An arginine on one of the target's strands is the landmark of this site, offering its backbone for strand pairing and its side chain for salt bridges. The target is a ferrous iron transporter FeoA-like domain-containing protein from Planctomycetia, and its partner is a 79-residue minibinder. All structures and mutation effects here are inferred from computer predictions, not measured.

Target sequence: MIAQMPAVQGEETGEMVPLALLRAGQTGRVGEVLGNVELVHRLREMGLYHGATVRMIRPGSPCIIGLDGQRLGFRGDDLARVLVRVPAMAS

Starting binder: YFIKLNDKSPDGTVNIMIMDRKGNIINEIREEVKPGRPPTKREVIKVLEKMIRELEKKGYYEIARDVRVILEIFRKELQ

Computed backbone of the complex, before any changes:
């Protein structure tokens, strides 16, 4: 028996995708924030840091996401550098 | 620019902040609508309308347009 092996439970679930490509209603956890230092710093100050839970509310421009009781709006390409991990294959 | 909306504060405050990419605040409204419980969607809509009026008065028409998109999301959620 392999009950002590975490092969199934230790498997990272979810695919890393750009936050801007989530569909409305999808939830993910921020995995990476890429880009120049100023943009990365700004996004993290707004709550888009590693492990933060986000929900896509409105994809497109402006892009609206939910973050722990707050909503953030962005012009379309600002989120291209935020990668989120979704629990299942997003498609 | 960035739009930050806090619409679920348990103290009944609606906070809307417009910030440029450098972190400067373009406009901010912080309004206690009703203390003691989170704001209702109707209360959030009224504050969003105020933000739109203030942005248009300042000449920020593109930002006001984006805030109106958020306003319409709340209006549809009332359905």
């Amino acid at each position: 028996m392999i009950a002590q092996m975490p092969a199934v439970q230790g498997e990272e679930t979810g695919e890393m995708v750009p936050l801007a490509l989530l569909r409305a209603g999808q939830t993910g956890r921020v995995g990476e924030v890429l880009g120049n230092v100023e943009l990365v710093h700004r996004l993290r100050e707004m709550g888009l840091y590693h492990g933060a839970t986000v929900r896509m509310i409105r994809p497109g421009s402006p892009c609206i996401i939910g973050l722990d009781g707050q909503r953030l709006g962005f012009r379309g390409d600002d989120l291209a550098r935020v990668l989120v991990r979704v629990p299942a294959m997003a498609s | 620019y960035f739009i930050k909306l806090n619409d679920k504060s348990p103290d009944g405050t609606v906070n809307i902040m417009i910030m440029d990419r450098k972190g400067n605040i373009i406009n901010e409204i912080r309004e206690e609508v009703k203390p003691g419980r989170p704001p209702t969607k109707r209360e959030v809509i009224k504050v969003l309308e105020k933000m739109i009026r203030e942005l248009e008065k300042k000449g920020y028409y593109e930002i006001a347009r984006d805030v109106r998109v958020i306003l319409e999301i709340f209006r549809k959620e009332l359905q």

At the start, Ile3 and Leu5 on the binder's first strand make backbone hydrogen bonds with target Gly73 and Arg71. Binder Phe2 sits among target Leu43, Met46, Phe74 and Asp78. The binder's second helix covers target Pro62 and Ile64, with its Asp66 and Glu77 forming salt bridges to target Arg75 and Arg71, respectively. Each candidate is made from, and compared with, the best binder so far, which I call the baseline.

Following mutation to glutamine in place of Lys22 and aspartate in place of Gly23, the binder is predicted to bind less tightly. Both original loop residues graze target Arg42, and the lysine also grazes target Glu38. The candidate has no reliable modelled placement, so the cause is unclear, though losing a flexible glycine could strain the loop. Neither mutation is kept.

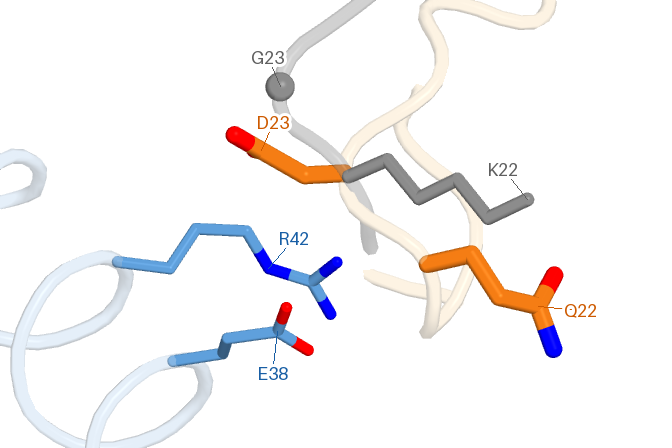
Glutamine in place of Lys22 and aspartate in place of Gly23, with old side chains gray, new ones orange, and target Glu38 and Arg42 blue. Each close-up shows one of several predicted models, with close polar atoms joined by dashes; the text counts only contacts that most of the models share.

A note on leucine in place of Asn6: predicted binding stays about where it is. This first-strand asparagine rests against target Gln70, which leucine only brushes, and binder Ile73 loses contact with target Arg58. Neither contact appears decisive, and the baseline stands.

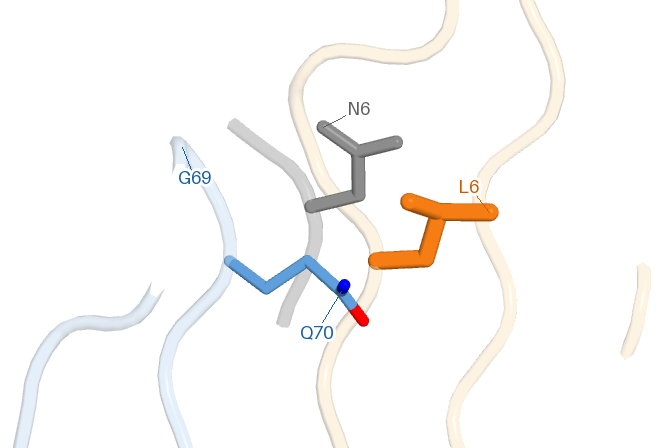
Leucine in place of Asn6, with target Gly69 and Gln70.

Given glutamate in place of Asp7, the model expects improved binding. This loop position keeps its salt bridge to target Arg71 and now also lies against that residue, while binder Lys8 no longer holds its positive charge close to the arginine. The extra methylene probably lets the loop settle more comfortably on the target. This candidate becomes the baseline.

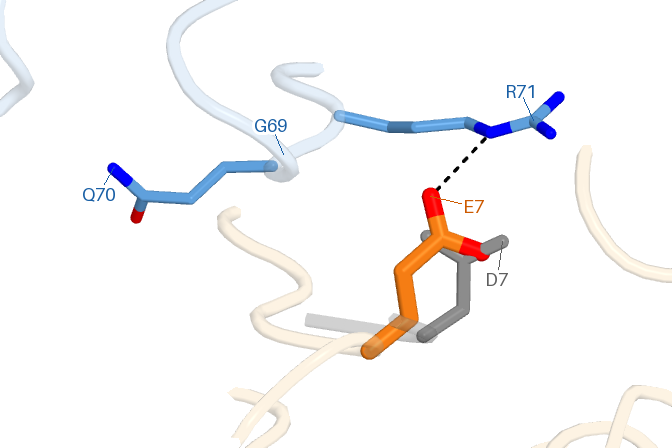
Glutamate in place of Asp7, with target Gly69, Gln70 and Arg71.

Predicted binding with leucine in place of Asp66 and tyrosine in place of Glu77 is sharply reduced. These second-helix acids pair with target Arg75 and Arg71, and without them no dependable complex emerges. Losing both charge pairs is a plausible cause, but their shares cannot be separated. Both acids stay.

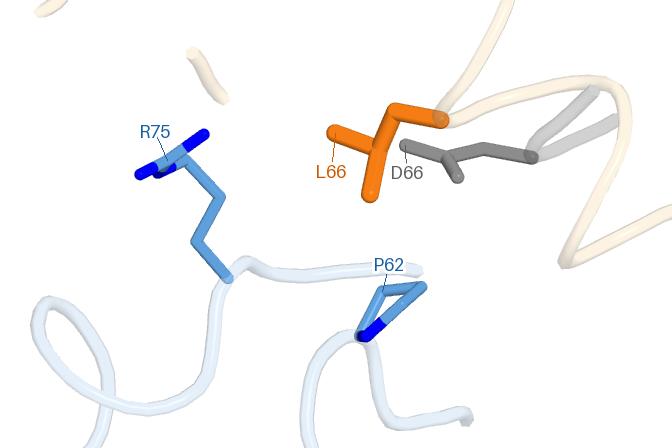
Leucine in place of Asp66, with target Pro62 and Arg75.

Isoleucine in place of both Pro38 and Val69 seems to leave predicted affinity intact. Loop position 38 has no consistent target contact either way, and helical Ile69 touches target Arg58 and Pro62 just as valine does. Binder Arg65 comes near the like charge of target Arg75, with no evident net cost. The baseline is unchanged.

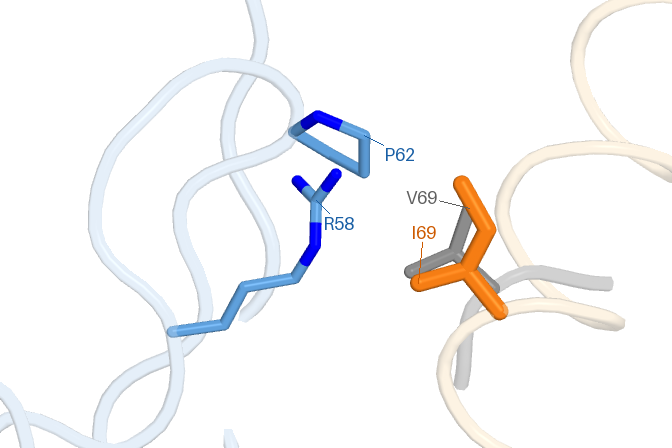
Isoleucine in place of Val69, with target Arg58 and Pro62.

With arginine in place of Lys4, the binder is expected to hold about as tightly as the baseline. On the first strand, lysine hydrogen bonds to target Gln70 and leans on Leu72. Arginine gives up that bond and lies across target Met46, Gln70 and Leu72, while binder Phe2 picks up target Leu39. It looks like an even trade, so lysine stays.

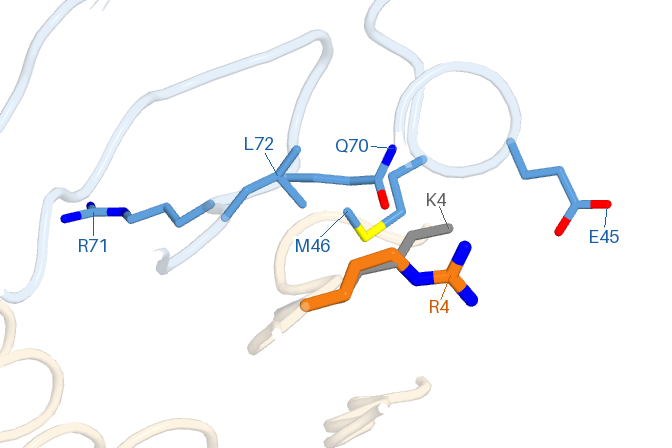
Arginine in place of Lys4, with target Met46, Gln70 and Leu72 among the residues shown.

As for valine in place of Leu5 and histidine in place of Glu7, computed binding goes up substantially. Val5 keeps the backbone bond to target Arg71 without leucine's side-chain packing. His7 exchanges its predecessor's hold on that arginine for a backbone hydrogen bond with target Gly69 and contact with Gln70. Valine favors strands, and the new bond may extend the pairing, but neither mutation is tested alone. Both enter the baseline.

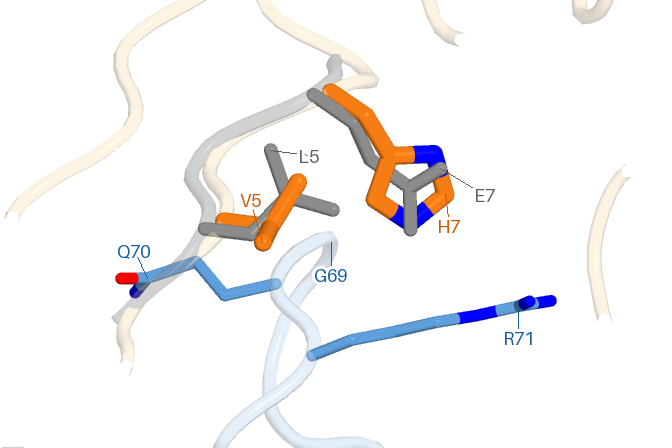
Valine in place of Leu5 and histidine in place of Glu7, with target Gly69, Gln70 and Arg71.

Given glutamine in place of Glu54, the model expects essentially unaltered binding. Neither residue at this first-helix position consistently reaches the target, which probably explains why the charge matters little. The mutation is dropped.

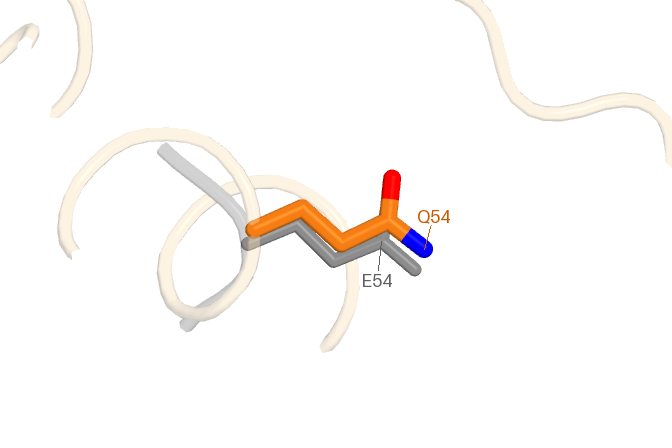
Glutamine in place of Glu54, with no target residue close enough to show.

Binding after putting alanine in place of Leu78 is tentatively predicted to be unchanged. This position ends the second helix and makes no lasting target contact with either side chain. Binder Lys41 moves near target Arg71 without an apparent penalty for the like charges. Leucine stays.

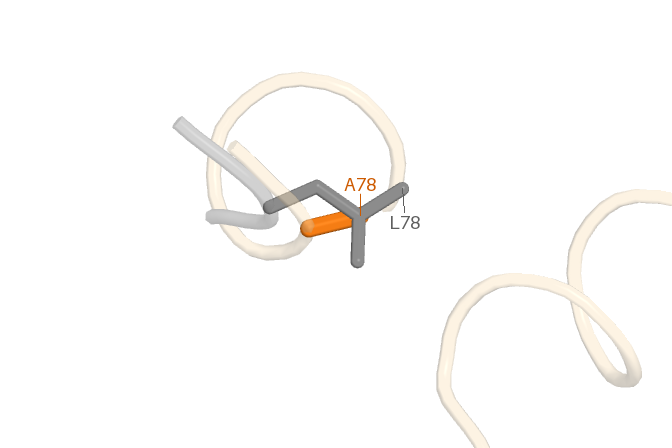
Alanine in place of Leu78, with no target residue within drawing range.

Tyrosine in place of Phe2 seems to enhance modelled affinity. In the baseline, this first-strand ring lies against target Arg42, Met46, Phe74 and Asp78. Tyrosine keeps the packing on the first three and hydrogen bonds to the aspartate. Its hydroxyl likely suits a greasy pocket with an acid at the rim, and it is carried forward.

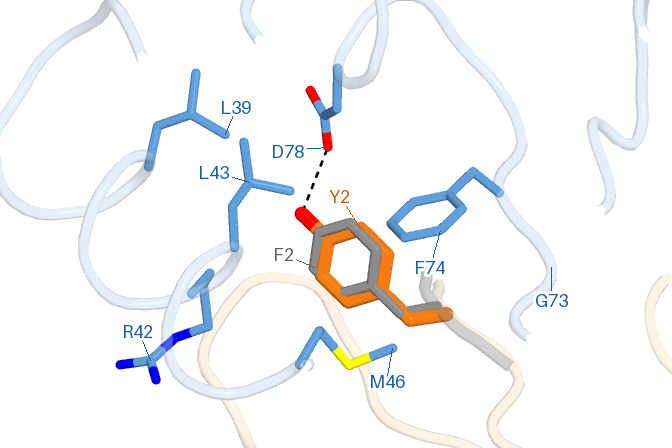
Tyrosine in place of Phe2, with target residues including Arg42, Met46, Phe74 and Asp78.

Following a change to isoleucine in place of Asp66, the binder is predicted to bind less tightly. Isoleucine touches target Pro62 and Arg75 but cannot form aspartate's salt bridge to the arginine. Hydrogen bonds from binder Tyr1 to target Arg75 and binder Lys4 to target Gln70 also disappear. Packing seems a poor substitute for charge here, so aspartate remains.

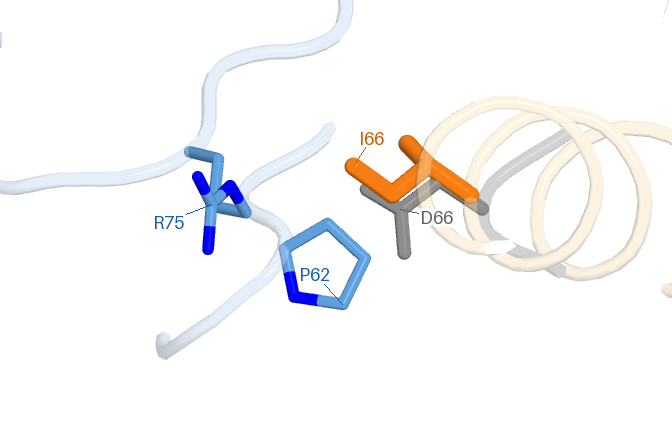
Isoleucine in place of Asp66, with target Pro62 and Arg75.

A note on leucine in place of both Tyr2 and Ile3: predicted binding falls steeply. Leu2 contacts target Leu43, Met46 and Phe74, but loses tyrosine's contact with Arg42 and its bond to Asp78. Leu3 keeps the backbone bond to target Gly73 and adds packing there. I suspect the missing ring and hydroxyl, although leucine's weaker strand preference at position 3 could contribute. The candidate is set aside.

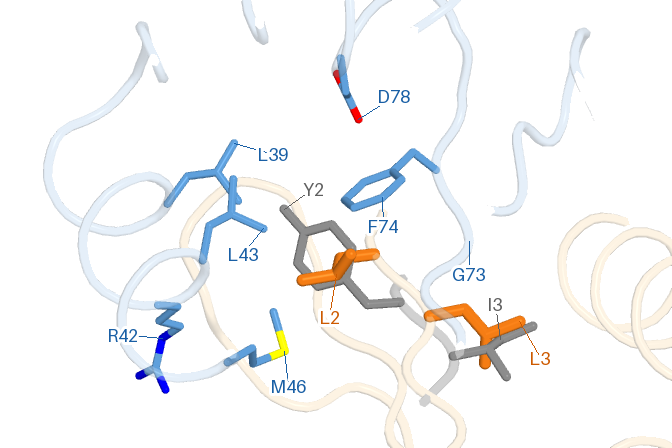
Leucine in place of Tyr2 and Ile3, with target residues including Met46, Gly73, Phe74 and Asp78.

Given aspartate in place of Val5, the model expects greatly diminished binding. Valine pairs through its backbone with target Arg71, whereas the aspartate candidate cannot be placed with confidence. An acid beside an arginine sounds attractive, but aspartate is a poor strand former and costly to bury, so it may disrupt the pairing. Valine stays.

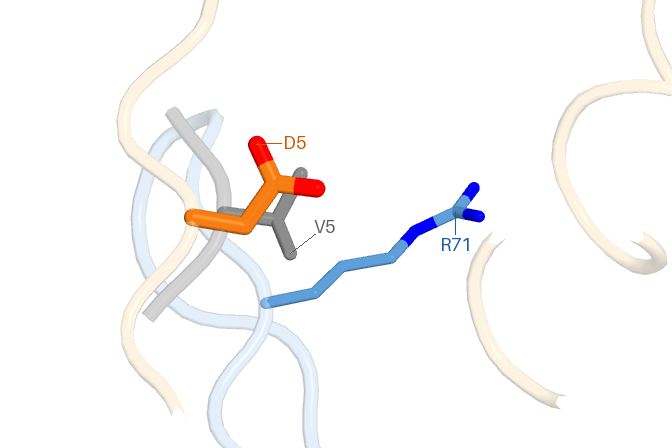
Aspartate in place of Val5, with target Arg71.

Predicted binding with lysine in place of Arg21, leucine in place of Lys22 and phenylalanine in place of Ile70 is roughly unchanged. In the loop, Lys21 preserves the salt bridge to target Asp78, and position 22 goes from grazing target Arg42 to a backbone hydrogen bond with it. On the second helix, Phe70 keeps target Ile64 and adds Arg71, Leu72 and Gly73. The added contacts bring no net gain, and nothing is kept.

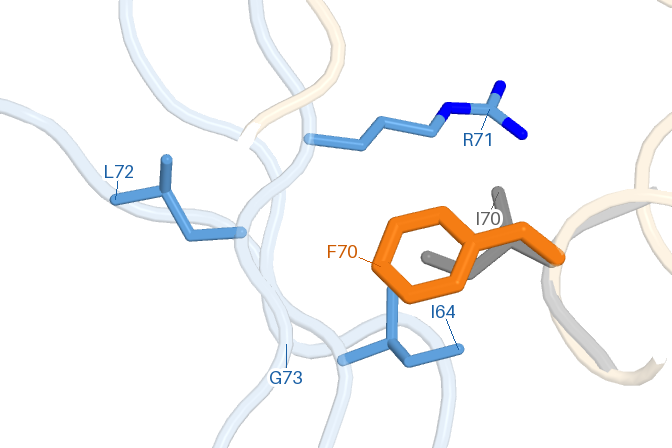
Phenylalanine in place of Ile70, with target Ile64, Arg71, Leu72 and Gly73.

Leucine in place of Met19, lysine in place of Arg21 and arginine in place of Glu32 together seem to enhance predicted affinity. On the second strand, Leu19 only skims target Met46, where methionine sits snugly. Lys21 retains the salt bridge to target Asp78, third-strand position 32 stays out of steady contact, and binder Lys4 loses its bond to target Gln70. These contacts do not explain the gain, but all three mutations join the baseline.

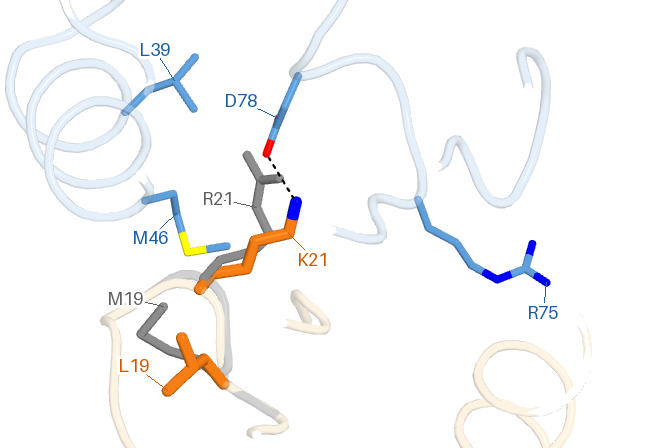
Leucine in place of Met19 and lysine in place of Arg21, with target Leu39, Met46, Arg75 and Asp78.

With tyrosine in place of Asp66, the binder is expected to hold the target less tightly. Tyrosine keeps contact with target Pro62 and hydrogen bonds to Ser61, but target Arg75 loses both the salt bridge and its bond to binder Tyr1. As with isoleucine, the missing negative charge is the likely cause, and aspartate is retained.

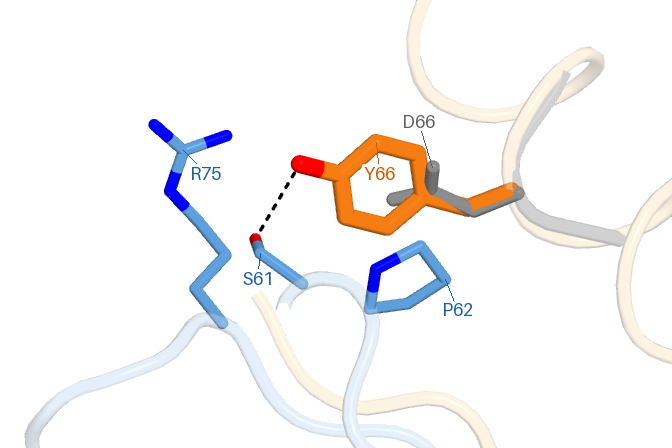
Tyrosine in place of Asp66, with target Ser61, Pro62 and Arg75.

As for tyrosine in place of Val5 and glutamine in place of Lys22, computed binding goes down sharply. Tyr5 keeps the backbone pairing and presses against target Ile64 and Arg71, but binder His7 loses target Gln70 and binder Phe74 loses target Arg71. Gln22 also lacks the backbone hydrogen bond that the baseline's lysine now makes to target Arg42. The ring may crowd the interface, though glutamine appears in the earlier weakened loop candidate too and could share the blame. Neither is kept.

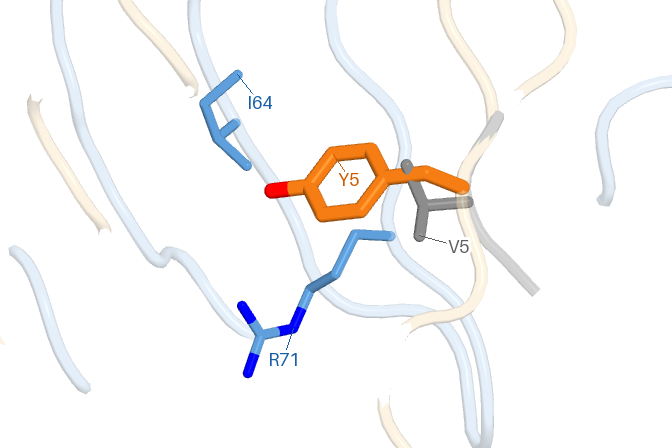
Tyrosine in place of Val5, with target Ile64 and Arg71.

The best design overall therefore carries Tyr2, Val5, His7, Leu19, Lys21 and Arg32. It is predicted to bind far better than the starting binder, and its interface is modelled with confidence.

Final binder: YYIKVNHKSPDGTVNIMILDKKGNIINEIRERVKPGRPPTKREVIKVLEKMIRELEKKGYYEIARDVRVILEIFRKELQ

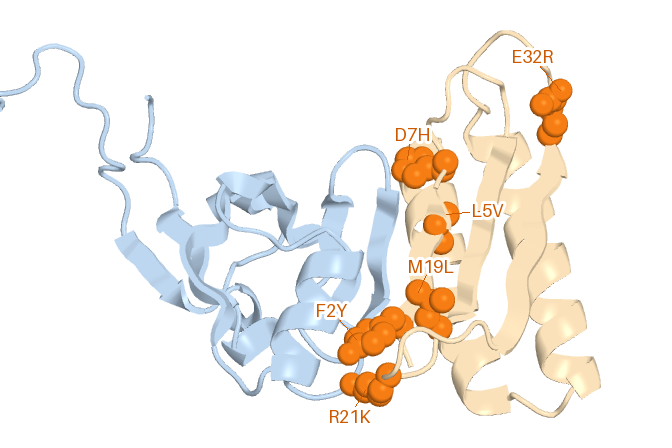
The final complex, with the target pale blue, the binder pale orange, and side chains that differ from the start as orange spheres.

For this target, the predictions favor a binder strand whose positions 3 and 5 pair with the backbone of target Gly73 and Arg71. Compact, strand-forming valine at 5 does best in combination with histidine at 7. Position 2 favors tyrosine, with its ring against target Met46 and Phe74 and a hydrogen bond to Asp78.

Around that strand, the favored binder has an acid at 66 for target Arg75. It also keeps an acid at 77 for target Arg71, a base at 21 for target Asp78, and hydrophobic residues at 69, 70 and 73 over target Arg58, Pro62 and Ile64, although none of these is tested alone.

The predictions argue most directly against aspartate at binder position 5 and uncharged, bulky residues at 66. Paired mutations also warn against leucines at 2 and 3, tyrosine at 5 with glutamine at 22, and that glutamine with aspartate at 23. Extra contact by itself is no assurance of better predicted binding.